# Changing a minibinder against an Enterococcus MucBP domain-containing protein

The starting design is a 68-residue minibinder with three helices. It rests its second helix, the end of its first helix and the loop between them against strands and loops of the target, a MucBP domain-containing protein from Enterococcus.

Target sequence, possibly only part of the protein: NAHGIFSEDPQEVIYVYDRSDAAPVTVKYEDAEGNQLSEPTILSGKVGLPYESEPKEIPGWYVPEMPSNVSGTFTEEAQEVVYVYDRSDAAPVTVKYEDDKGNQLSEPTILSGKIGLPYESEPKEIHGWYVPETPSNA

Starting binder: SEELAEELRRLYRRYPRHVVRDAELRQETYALYPKVARLIAEGASEEEIRRALEEFREWAERVAAAQQ

The two are predicted to dock like this:
């Protein structure tokens, strides 16, 4: 009760509080140019309580550096956690130069790149040999 | 503490997710960091933070062993 009458006995007035609803934390998943890679996640909570986010699994992409606010505290102000992705490293492409029996004619060329990006190759000039048909994945 | 936060960042950078060949270990890459970061952000005791960080360090050791 907010009111009462003074008496000879001690009295207590107890106000019981609860935490306020916090502003949301919006978790974004973007490439380095700011393009959206996946739908944002909205985190909700109470002011003063912790939040925790994590990256999404996005095939062909990875997070090279976690944001400084990957975890934190809900407040009265909206917050944004941005995961910045880079393309994952691809497996190497080995360009071989062989005769029709599989014998090596020159040292292979190793191509490196990122998943989803194109690569190109060219034949080597090898005296006494020629390529009758370009590979389909050249 | 800032020392523990820097150790967390160092451990994470050592094995980017796509470098981890073992599928089970790879699944943990994104889950372990926020747990430690949460404890740091909450002001948890140094003992609690070190325990969580030790779990991440043990994960990193398992990755190293599996990729030898």
């Amino acid at each position: 009760n907010a009111h009462g009458i003074f008496s000879e006995d001690p009295q207590e007035v107890i106000y019981v509080y609860d935490r306020s609803d916090a502003a949301p934390v919006t978790v974004k998943y973007e490439d380095a140019e700011g393009n959206q890679l996946s739908e944002p996640t909205i985190l909700s909570g109470k002011v003063g309580l912790p939040y925790e986010s994590e990256p999404k699994e996005i095939p062909g992409w990875y997070v090279p550096e976690m944001p400084s606010n990957v975890s934190g505290t809900f407040t009265e102000e909206a917050q944004e956690v941005v995961y910045v992705y880079d393309r994952s490293d691809a497996a190497p492409v080995t360009v071989k130069y062989e005769d029709d029996k599989g014998n090596q004619l020159s040292e292979p060329t190793i191509l490196s790149g990122k998943i989803g990006l194109p690569y190109e190759s060219e034949p080597k000039e090898i005296h006494g040999w020629y390529v009758p048909e370009t590979p389909s994945n050249a | 503490s800032e020392e523990l936060a820097e150790e967390l960042r160092r451990l994470y950078r050592r094995y980017p997710r796509h470098v981890v060949r073992d599928a089970e270990l790879r699944q943990e890459t994104y889950a372990l960091y926020p747990k430690v970061a949460r404890l740091i952000a909450e002001g948890a005791s140094e003992e609690e933070i070190r325990r969580a960080l030790e779990e991440f360090r043990e994960w990193a050791e398992r990755v190293a062993a599996a990729q030898q």

From the first helix, binder Tyr12 hydrogen-bonds to the backbone of target Val63 and lies against Met66, while binder Arg13 forms a salt bridge with target Glu65. In the loop, the binder's Pro16, Arg17 and His18 reach the target's Tyr62, Glu57 and Asp89, respectively. Along the second helix, the binder's Tyr30, Tyr33, Pro34 and Arg38 cover a strip running from the target's Val63 to its Pro50.

All structures and effects described here are computed, and none has been confirmed by experiment. Each variant is made from the running best and compared with it, and its changes carry forward only if it comes out ahead.

## Tyr30Lys and Pro34Val

What follows from Tyr30Lys and Pro34Val in the second helix? The pair is predicted to weaken binding greatly, and no reliable pose emerges. Binder Tyr30 lies against target Pro55 and hydrogen-bonds to the target's Val63 backbone, a combination a flexible lysine is unlikely to reproduce. Branched valine may also fit poorly where the proline meets target Ser53, Glu54 and Val70.

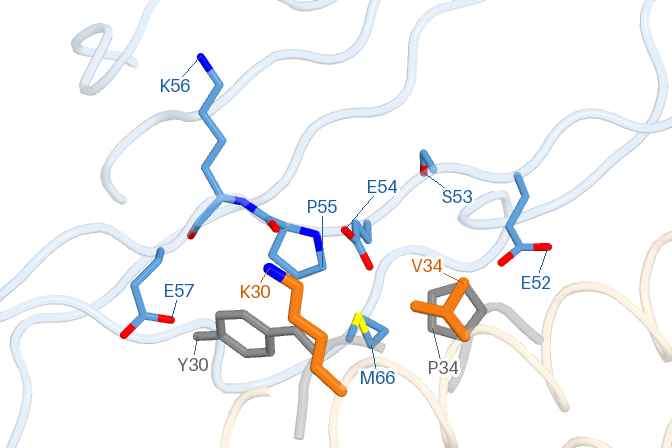
Tyr30Lys and Pro34Val are overlaid on the earlier pose, with old side chains gray, new ones orange, and target residues, including Ser53, Glu54 and Pro55, blue. Here and below, any dashes link polar atoms that lie close in one sampled model; some don't hold up in repeat predictions, and the text doesn't count them.

## Arg17Pro, Tyr33Val, Lys35Glu and Ala37Pro

How do Arg17Pro, Tyr33Val, Lys35Glu and Ala37Pro fare together? The calculation strongly disfavors them and cannot place the binder with confidence. Proline cannot keep binder Arg17's salt bridge to target Glu57, and valine has less reach than the tyrosine covering target Met66 and Val70. The new glutamate could repel target Glu52, and a proline within the second helix could bend it.

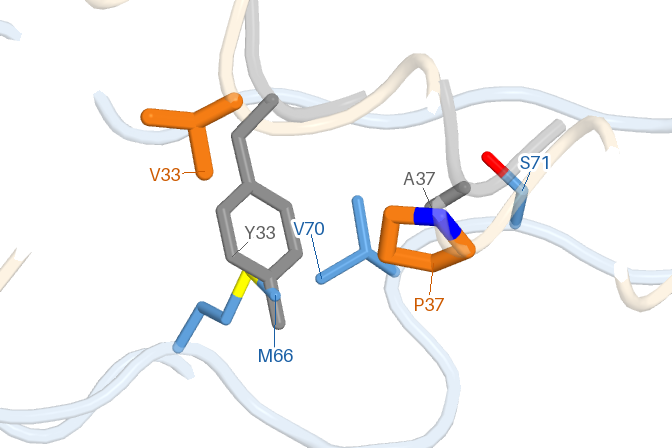
Tyr33Val and Ala37Pro appear beside target Met66, Val70 and Ser71.

## Arg38Ala and Ala41Leu

What do Arg38Ala and Ala41Leu do late in the second helix? Their predicted effect is strongly negative, with the pose left uncertain. Alanine cannot replace the arginine's packing against target Pro50 or its salt bridge to target Glu52. Binder Ala41 only grazes target Ser71 and Gly72, and leucine there may either crowd them or simply fail to compensate.

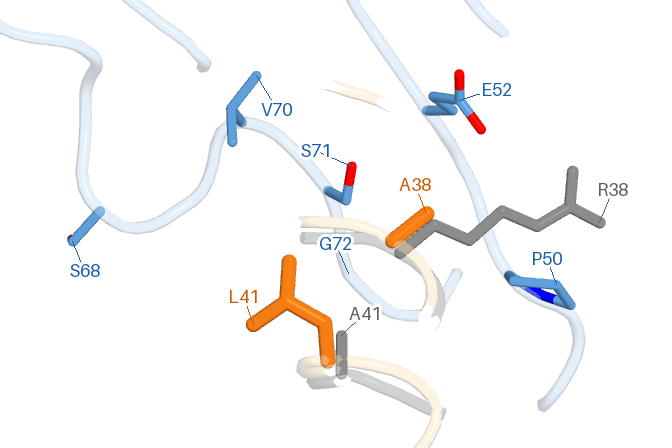
Arg38Ala and Ala41Leu are overlaid on the earlier pose near target Pro50, Glu52, Ser71 and Gly72.

## Tyr12Lys and Glu42Tyr

How does the design respond to Tyr12Lys with Glu42Tyr? This variant is predicted to be highly deleterious and has no dependable pose. Binder Glu42 scarcely reaches target Pro50, so the likelier cause is losing binder Tyr12, which bonds to the target's Val63 backbone and rests on its Met66. The paired changes leave that unproven.

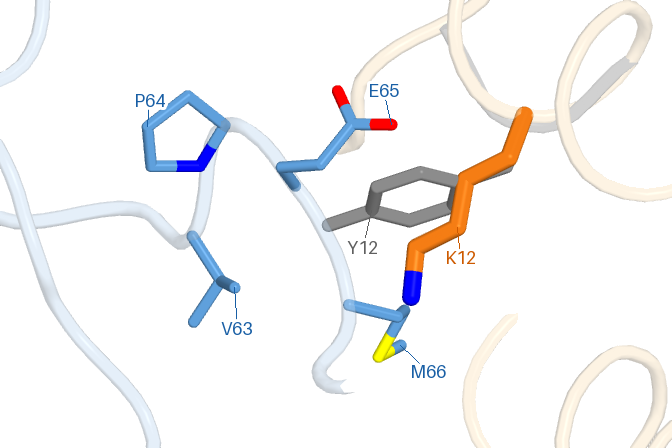
Tyr12Lys is overlaid on the earlier pose by target Val63, Glu65 and Met66.

## Arg17Phe and Arg38Phe

What happens when Arg17Phe and Arg38Phe exchange charges for rings? Predicted binding weakens sharply, and the binder's placement becomes doubtful. The arginines pair with target Glu57 and Glu52, respectively. Phenylalanine offers these carboxylates no opposite charge, which plausibly matters on such an acidic surface.

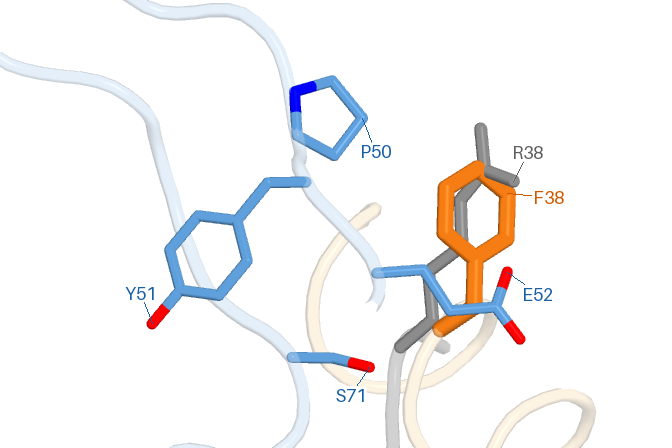
Arg38Phe is shown with target Pro50, Tyr51, Glu52 and Ser71.

## Leu25Lys and Glu61Arg

What comes of Leu25Lys and Glu61Arg, in the second and third helices? They are predicted to strengthen binding, and this variant becomes the running best. Neither position steadily touches the target before or after, so direct contacts do not explain the gain. Elsewhere, binder Arg26 takes over the salt bridge to target Glu57 from binder Arg17. The binder's Tyr12 and Tyr30 gain packing against target Glu65 and Met66, respectively, while its Pro16 and His18 leave target Tyr62.

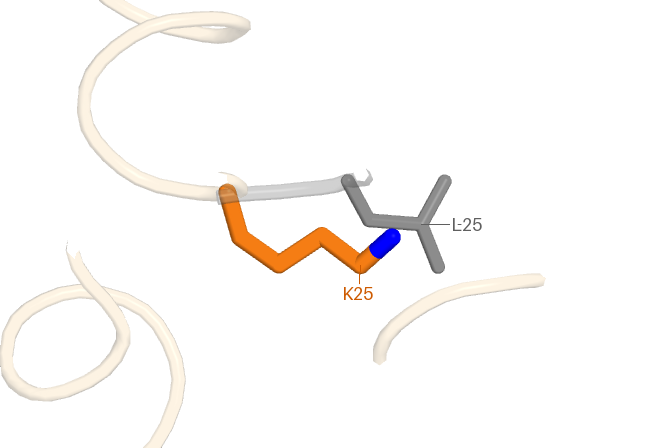
Leu25Lys is shown with no target residue close enough to draw.

## Lys35Gln and Glu42Ala

What is the effect of removing charges through Lys35Gln and Glu42Ala? The variant is heavily disfavored by the calculation, which finds no trustworthy pose. In the running best, binder Glu42 rests against target Pro50, which alanine may be too short to reach. Binder Lys35 only brushes target Glu52, though its charge could still attract that residue.

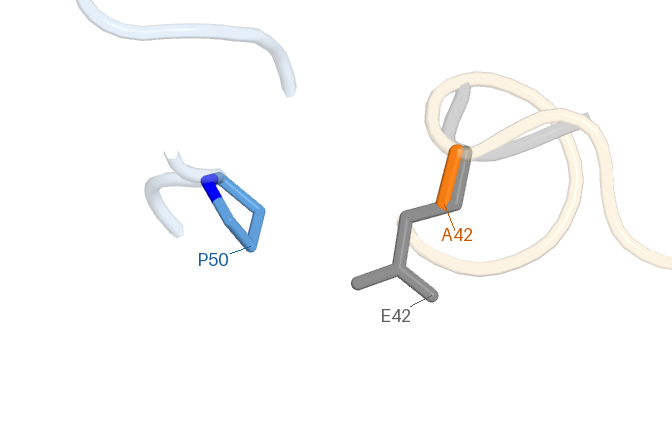
Glu42Ala is overlaid on the earlier pose next to target Pro50.

## Ala23His and Glu42Ala

What if Glu42Ala comes with Ala23His? The predicted effect is again very negative, and the pose is unresolved. Histidine adds bulk where binder Ala23 just skims target Glu57. The shared change casts suspicion on lost packing against target Pro50, but neither variant isolates it.

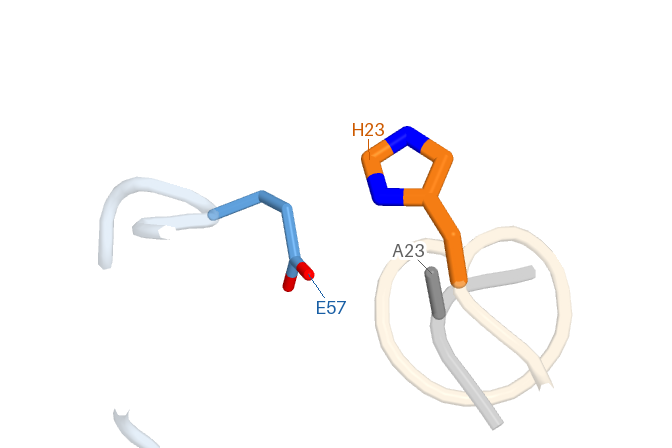
Ala23His appears beside target Glu57.

## Gln27Lys and Tyr33Met

How do Gln27Lys and Tyr33Met compare with the running best? They are predicted to weaken binding severely, leaving no convincing pose. Binder Gln27 lies against target Glu57, where a lysine might seem a natural partner. Methionine, however, may be a poor substitute for a broad, rigid ring over target Met66 and Val70. Either change could be responsible.

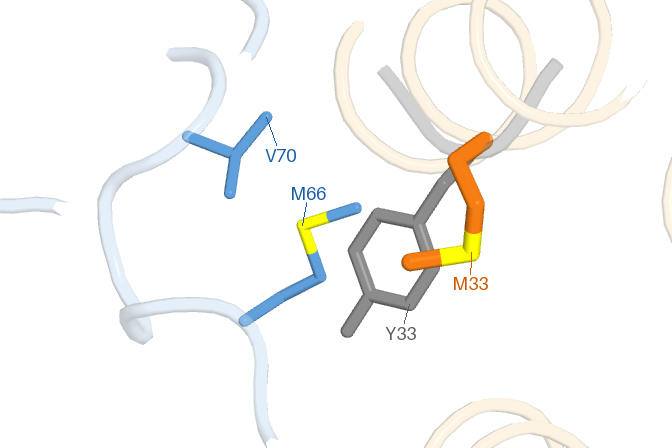
Tyr33Met is overlaid on the earlier pose beside target Met66 and Val70.

## Tyr12Phe, Arg17Met, Lys35Arg and Glu42Asp

Where do Tyr12Phe, Arg17Met, Lys35Arg and Glu42Asp lead? The set is predicted to be strongly deleterious, and the binder cannot be reliably placed. Phenylalanine lacks the hydroxyl that bonds to target Val63, and methionine gives up the salt bridge binder Arg17 now makes with target Asp89. Lys35Arg and Glu42Asp preserve charge, although the shorter aspartate may miss target Pro50.

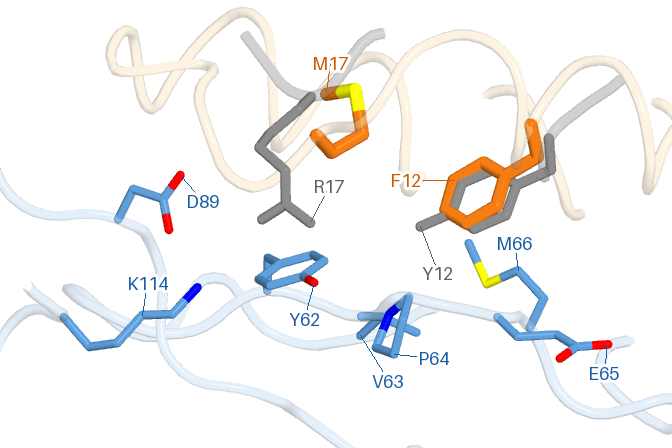
Tyr12Phe and Arg17Met are shown with target Tyr62, Val63, Met66, Asp89 and Lys114.

## Arg13Gln and Val20Ile

What do Arg13Gln and Val20Ile bring? Their predicted effect is large and negative, with no settled pose. Neutral glutamine cannot maintain binder Arg13's salt bridge to target Glu65. Isoleucine enlarges a side chain already touching target Tyr62 and might disturb the binder's loop.

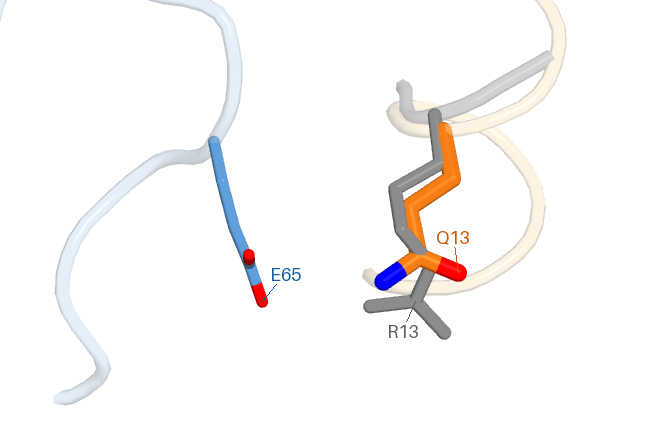
Arg13Gln is overlaid on the earlier pose near target Glu65.

## Arg17Leu and Glu42Gln

How does a variant with Arg17Leu and Glu42Gln fare? The calculation favors it, making it the running best. Binder Arg17 pairs with target Asp89 but also sits near the positive target Lys114. Leucine makes no lasting contact and may relieve that repulsion, while glutamine keeps glutamate's length and its packing against target Pro50. Binder His18 regains target Tyr62, although the binder's Tyr12 and Pro34 lose packing against target Glu65 and Glu52, respectively.

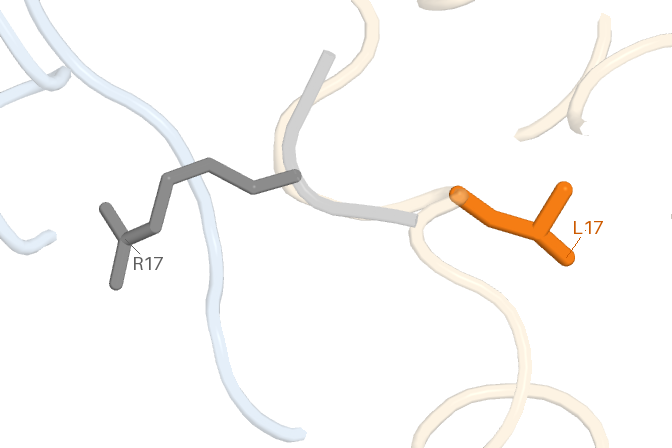
Arg17Leu is shown with the old binder overlaid on the new pose and no target residue near enough to draw.

## Leu11Ile, Arg14Glu, Glu28Arg and Ser45Pro

What results from Leu11Ile, Arg14Glu, Glu28Arg and Ser45Pro? Together they are predicted to be beneficial, and all carry forward. None of these positions has a steady target contact in either design. Binder Pro34 trades packing against target Val70 for target Glu52, which binder Arg38 stops packing against. These shifts do not explain the gain, though an effect on the binder's own fold is possible.

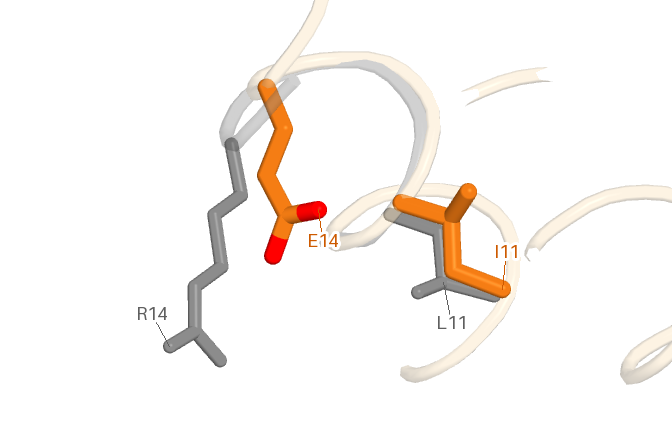
Leu11Ile and Arg14Glu are shown with no target residue in drawing range.

## Val19Lys and Glu58Ala

What do Val19Lys and Glu58Ala do to the design? They are predicted to be roughly neutral, so the running best stands. The lysine reaches target Tyr62 where valine had no steady partner, and binder Pro34 regains target Val70. Binder position 58 stays out of contact. Added contacts evidently need not improve a prediction.

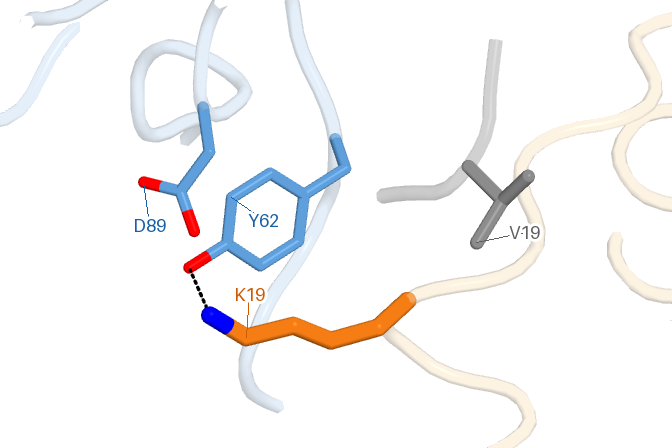
Val19Lys appears near target Tyr62 and Asp89, with the old binder overlaid on the new pose.

## Val20Tyr, Arg26Pro, Tyr30Glu and Pro34Asn

How does the calculation treat Val20Tyr, Arg26Pro, Tyr30Glu and Pro34Asn? It disfavors them strongly and yields no credible pose. Binder Val20 now has no steady contact, but the others are central. Proline removes binder Arg26's salt bridge to target Glu57 and may distort the helix. Glutamate puts negative charge where the tyrosine lies across target Pro55, Lys56, Val63 and Met66, and asparagine replaces a compact ring against target Glu52, Ser53 and Glu54.

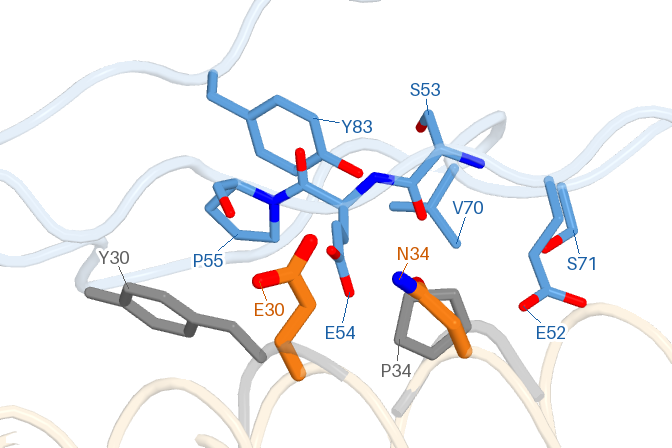
Tyr30Glu and Pro34Asn are overlaid on the earlier pose near target Glu52, Ser53, Glu54 and Pro55.

## Tyr30Ile and Ala37Phe

What about the hydrophobic pair Tyr30Ile and Ala37Phe? Binding is predicted to weaken greatly, and the pose is unreliable. Isoleucine cannot supply the tyrosine's hydrogen bond to target Val63, suggesting that hydrophobicity alone is insufficient here. Phenylalanine may also be too large where binder Ala37 grazes target Val70 and Ser71.

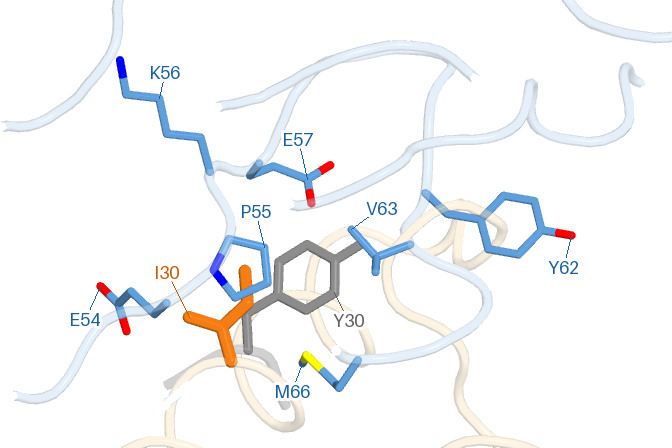
Tyr30Ile is overlaid on the earlier pose among target Pro55, Lys56, Val63 and Met66.

## Tyr15Ile and Gln27Glu

What follows from Tyr15Ile with Gln27Glu? The predicted effect is positive, and both join the running best. Binder position 15 has no steady contact either way, and the glutamate lies against target Glu57 just as the glutamine did, a pairing that charge alone would argue against. The gain may be indirect: binder Arg21 now hydrogen-bonds to the backbone of target Asp89 and Ala90, and binder Ala23 settles against target Glu57.

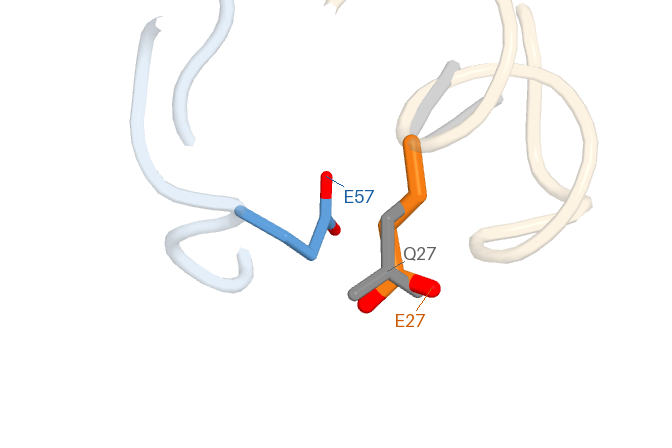
Gln27Glu is shown next to target Glu57.

## Tyr12Phe and Leu17Pro

How do Tyr12Phe and Leu17Pro affect the design? They are predicted to be highly deleterious. Phenylalanine retains the packing against target Glu65 and Met66 but loses the hydrogen bond to target Val63. Binder Leu17 by now touches target Tyr62, and proline does not. Binder His18 also loses target Tyr62 and its backbone bond to target Asp89, which binder Val19 leaves too. New packing against target Val70 and Pro50 does not compensate. The missing hydroxyl, a reshaped loop or both could explain the loss.

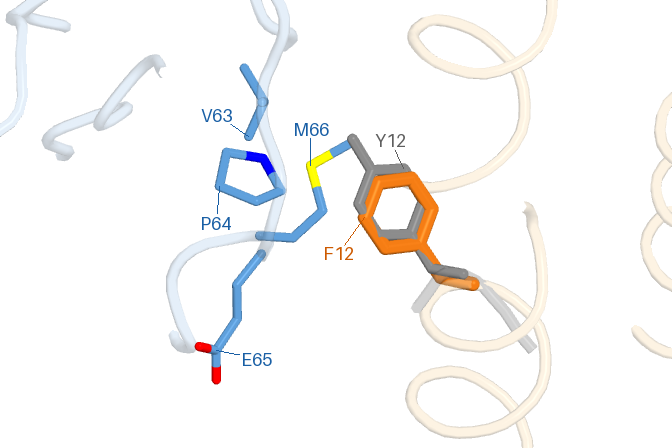
Tyr12Phe appears with target Val63, Pro64, Glu65 and Met66.

## Leu17Arg, Lys25Leu, Glu27Arg and Gln42Glu

What happens when Glu27Arg joins the reversions Leu17Arg, Lys25Leu and Gln42Glu? The variant is predicted to weaken binding and is not kept. Binder Arg17 rests against target Tyr62 and hydrogen-bonds to it, but binder Arg27 hardly reaches target Glu57 despite their opposite charges. Binder position 25 stays out of contact, and position 42 still only brushes target Pro50. Packing is gained at target Met66 and Val70, yet the binder's His18 and Val19 lose their hold on target Asp89, and His18 leaves target Tyr62, which may account for the decline.

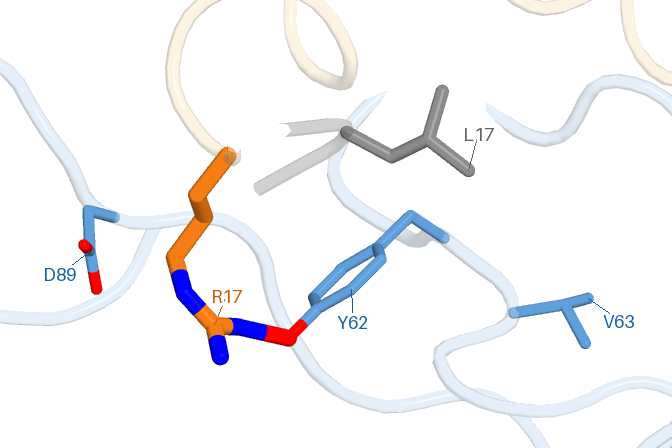
Leu17Arg is shown beside target Tyr62, Val63 and Asp89.

## The final design and what the target wants

The overall best is the variant that adds Tyr15Ile and Gln27Glu to the retained Leu11Ile, Arg14Glu, Arg17Leu, Leu25Lys, Glu28Arg, Glu42Gln, Ser45Pro and Glu61Arg. The calculation favors it by a wide margin over the start and models its interface confidently.

Final binder: SEELAEELRRIYREIPLHVVRDAEKRERTYALYPKVARLIAQGAPEEEIRRALEEFREWARRVAAAQQ

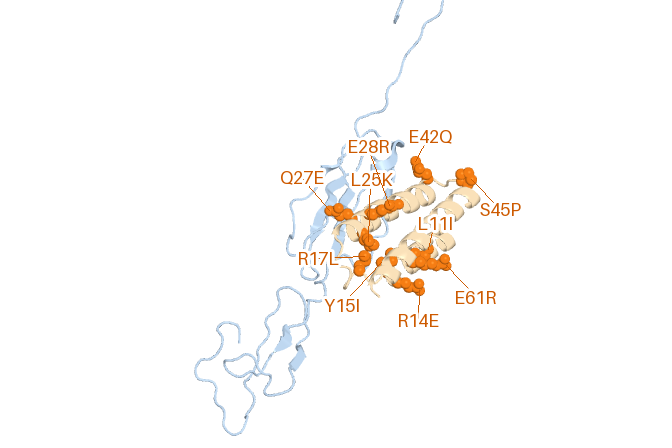
The final complex shows the target in pale blue, the binder in pale orange, and side chains that differ from the start as orange spheres.

Because every variant combines changes, preferences at single positions are inferences. The predictions favor tyrosines at binder positions 12 and 30, with rings for packing and hydroxyls for the target's Val63 backbone. They also favor an aromatic ring at binder position 33, over target Met66 and Val70, and a compact proline at binder position 34. Around this core, the binder's positive Arg26 meets target Glu57, and its Lys35 and Arg38 meet target Glu52. Binder Arg13, an early partner of target Glu65, also appears worth keeping.

At the edges, the predictions favor a loop that brings binder Leu17 and His18 against target Tyr62 and lets binder His18 and Arg21 bond to the target's backbone around Asp89. Glutamine or glutamate at binder position 42 is preferred to shorter residues. Changes away from the contacts deserve attention too, since every favored variant includes a new residue with no steady target contact.

The predictions argue against replacing the core tyrosines, introducing proline at binder positions 17, 26 or 37, or adding bulk at binder positions 23, 37 and 41. They also caution against matching charges by rote: both variants with a positive residue at binder position 27, beside target Glu57, are disfavored, while the best design carries glutamate there.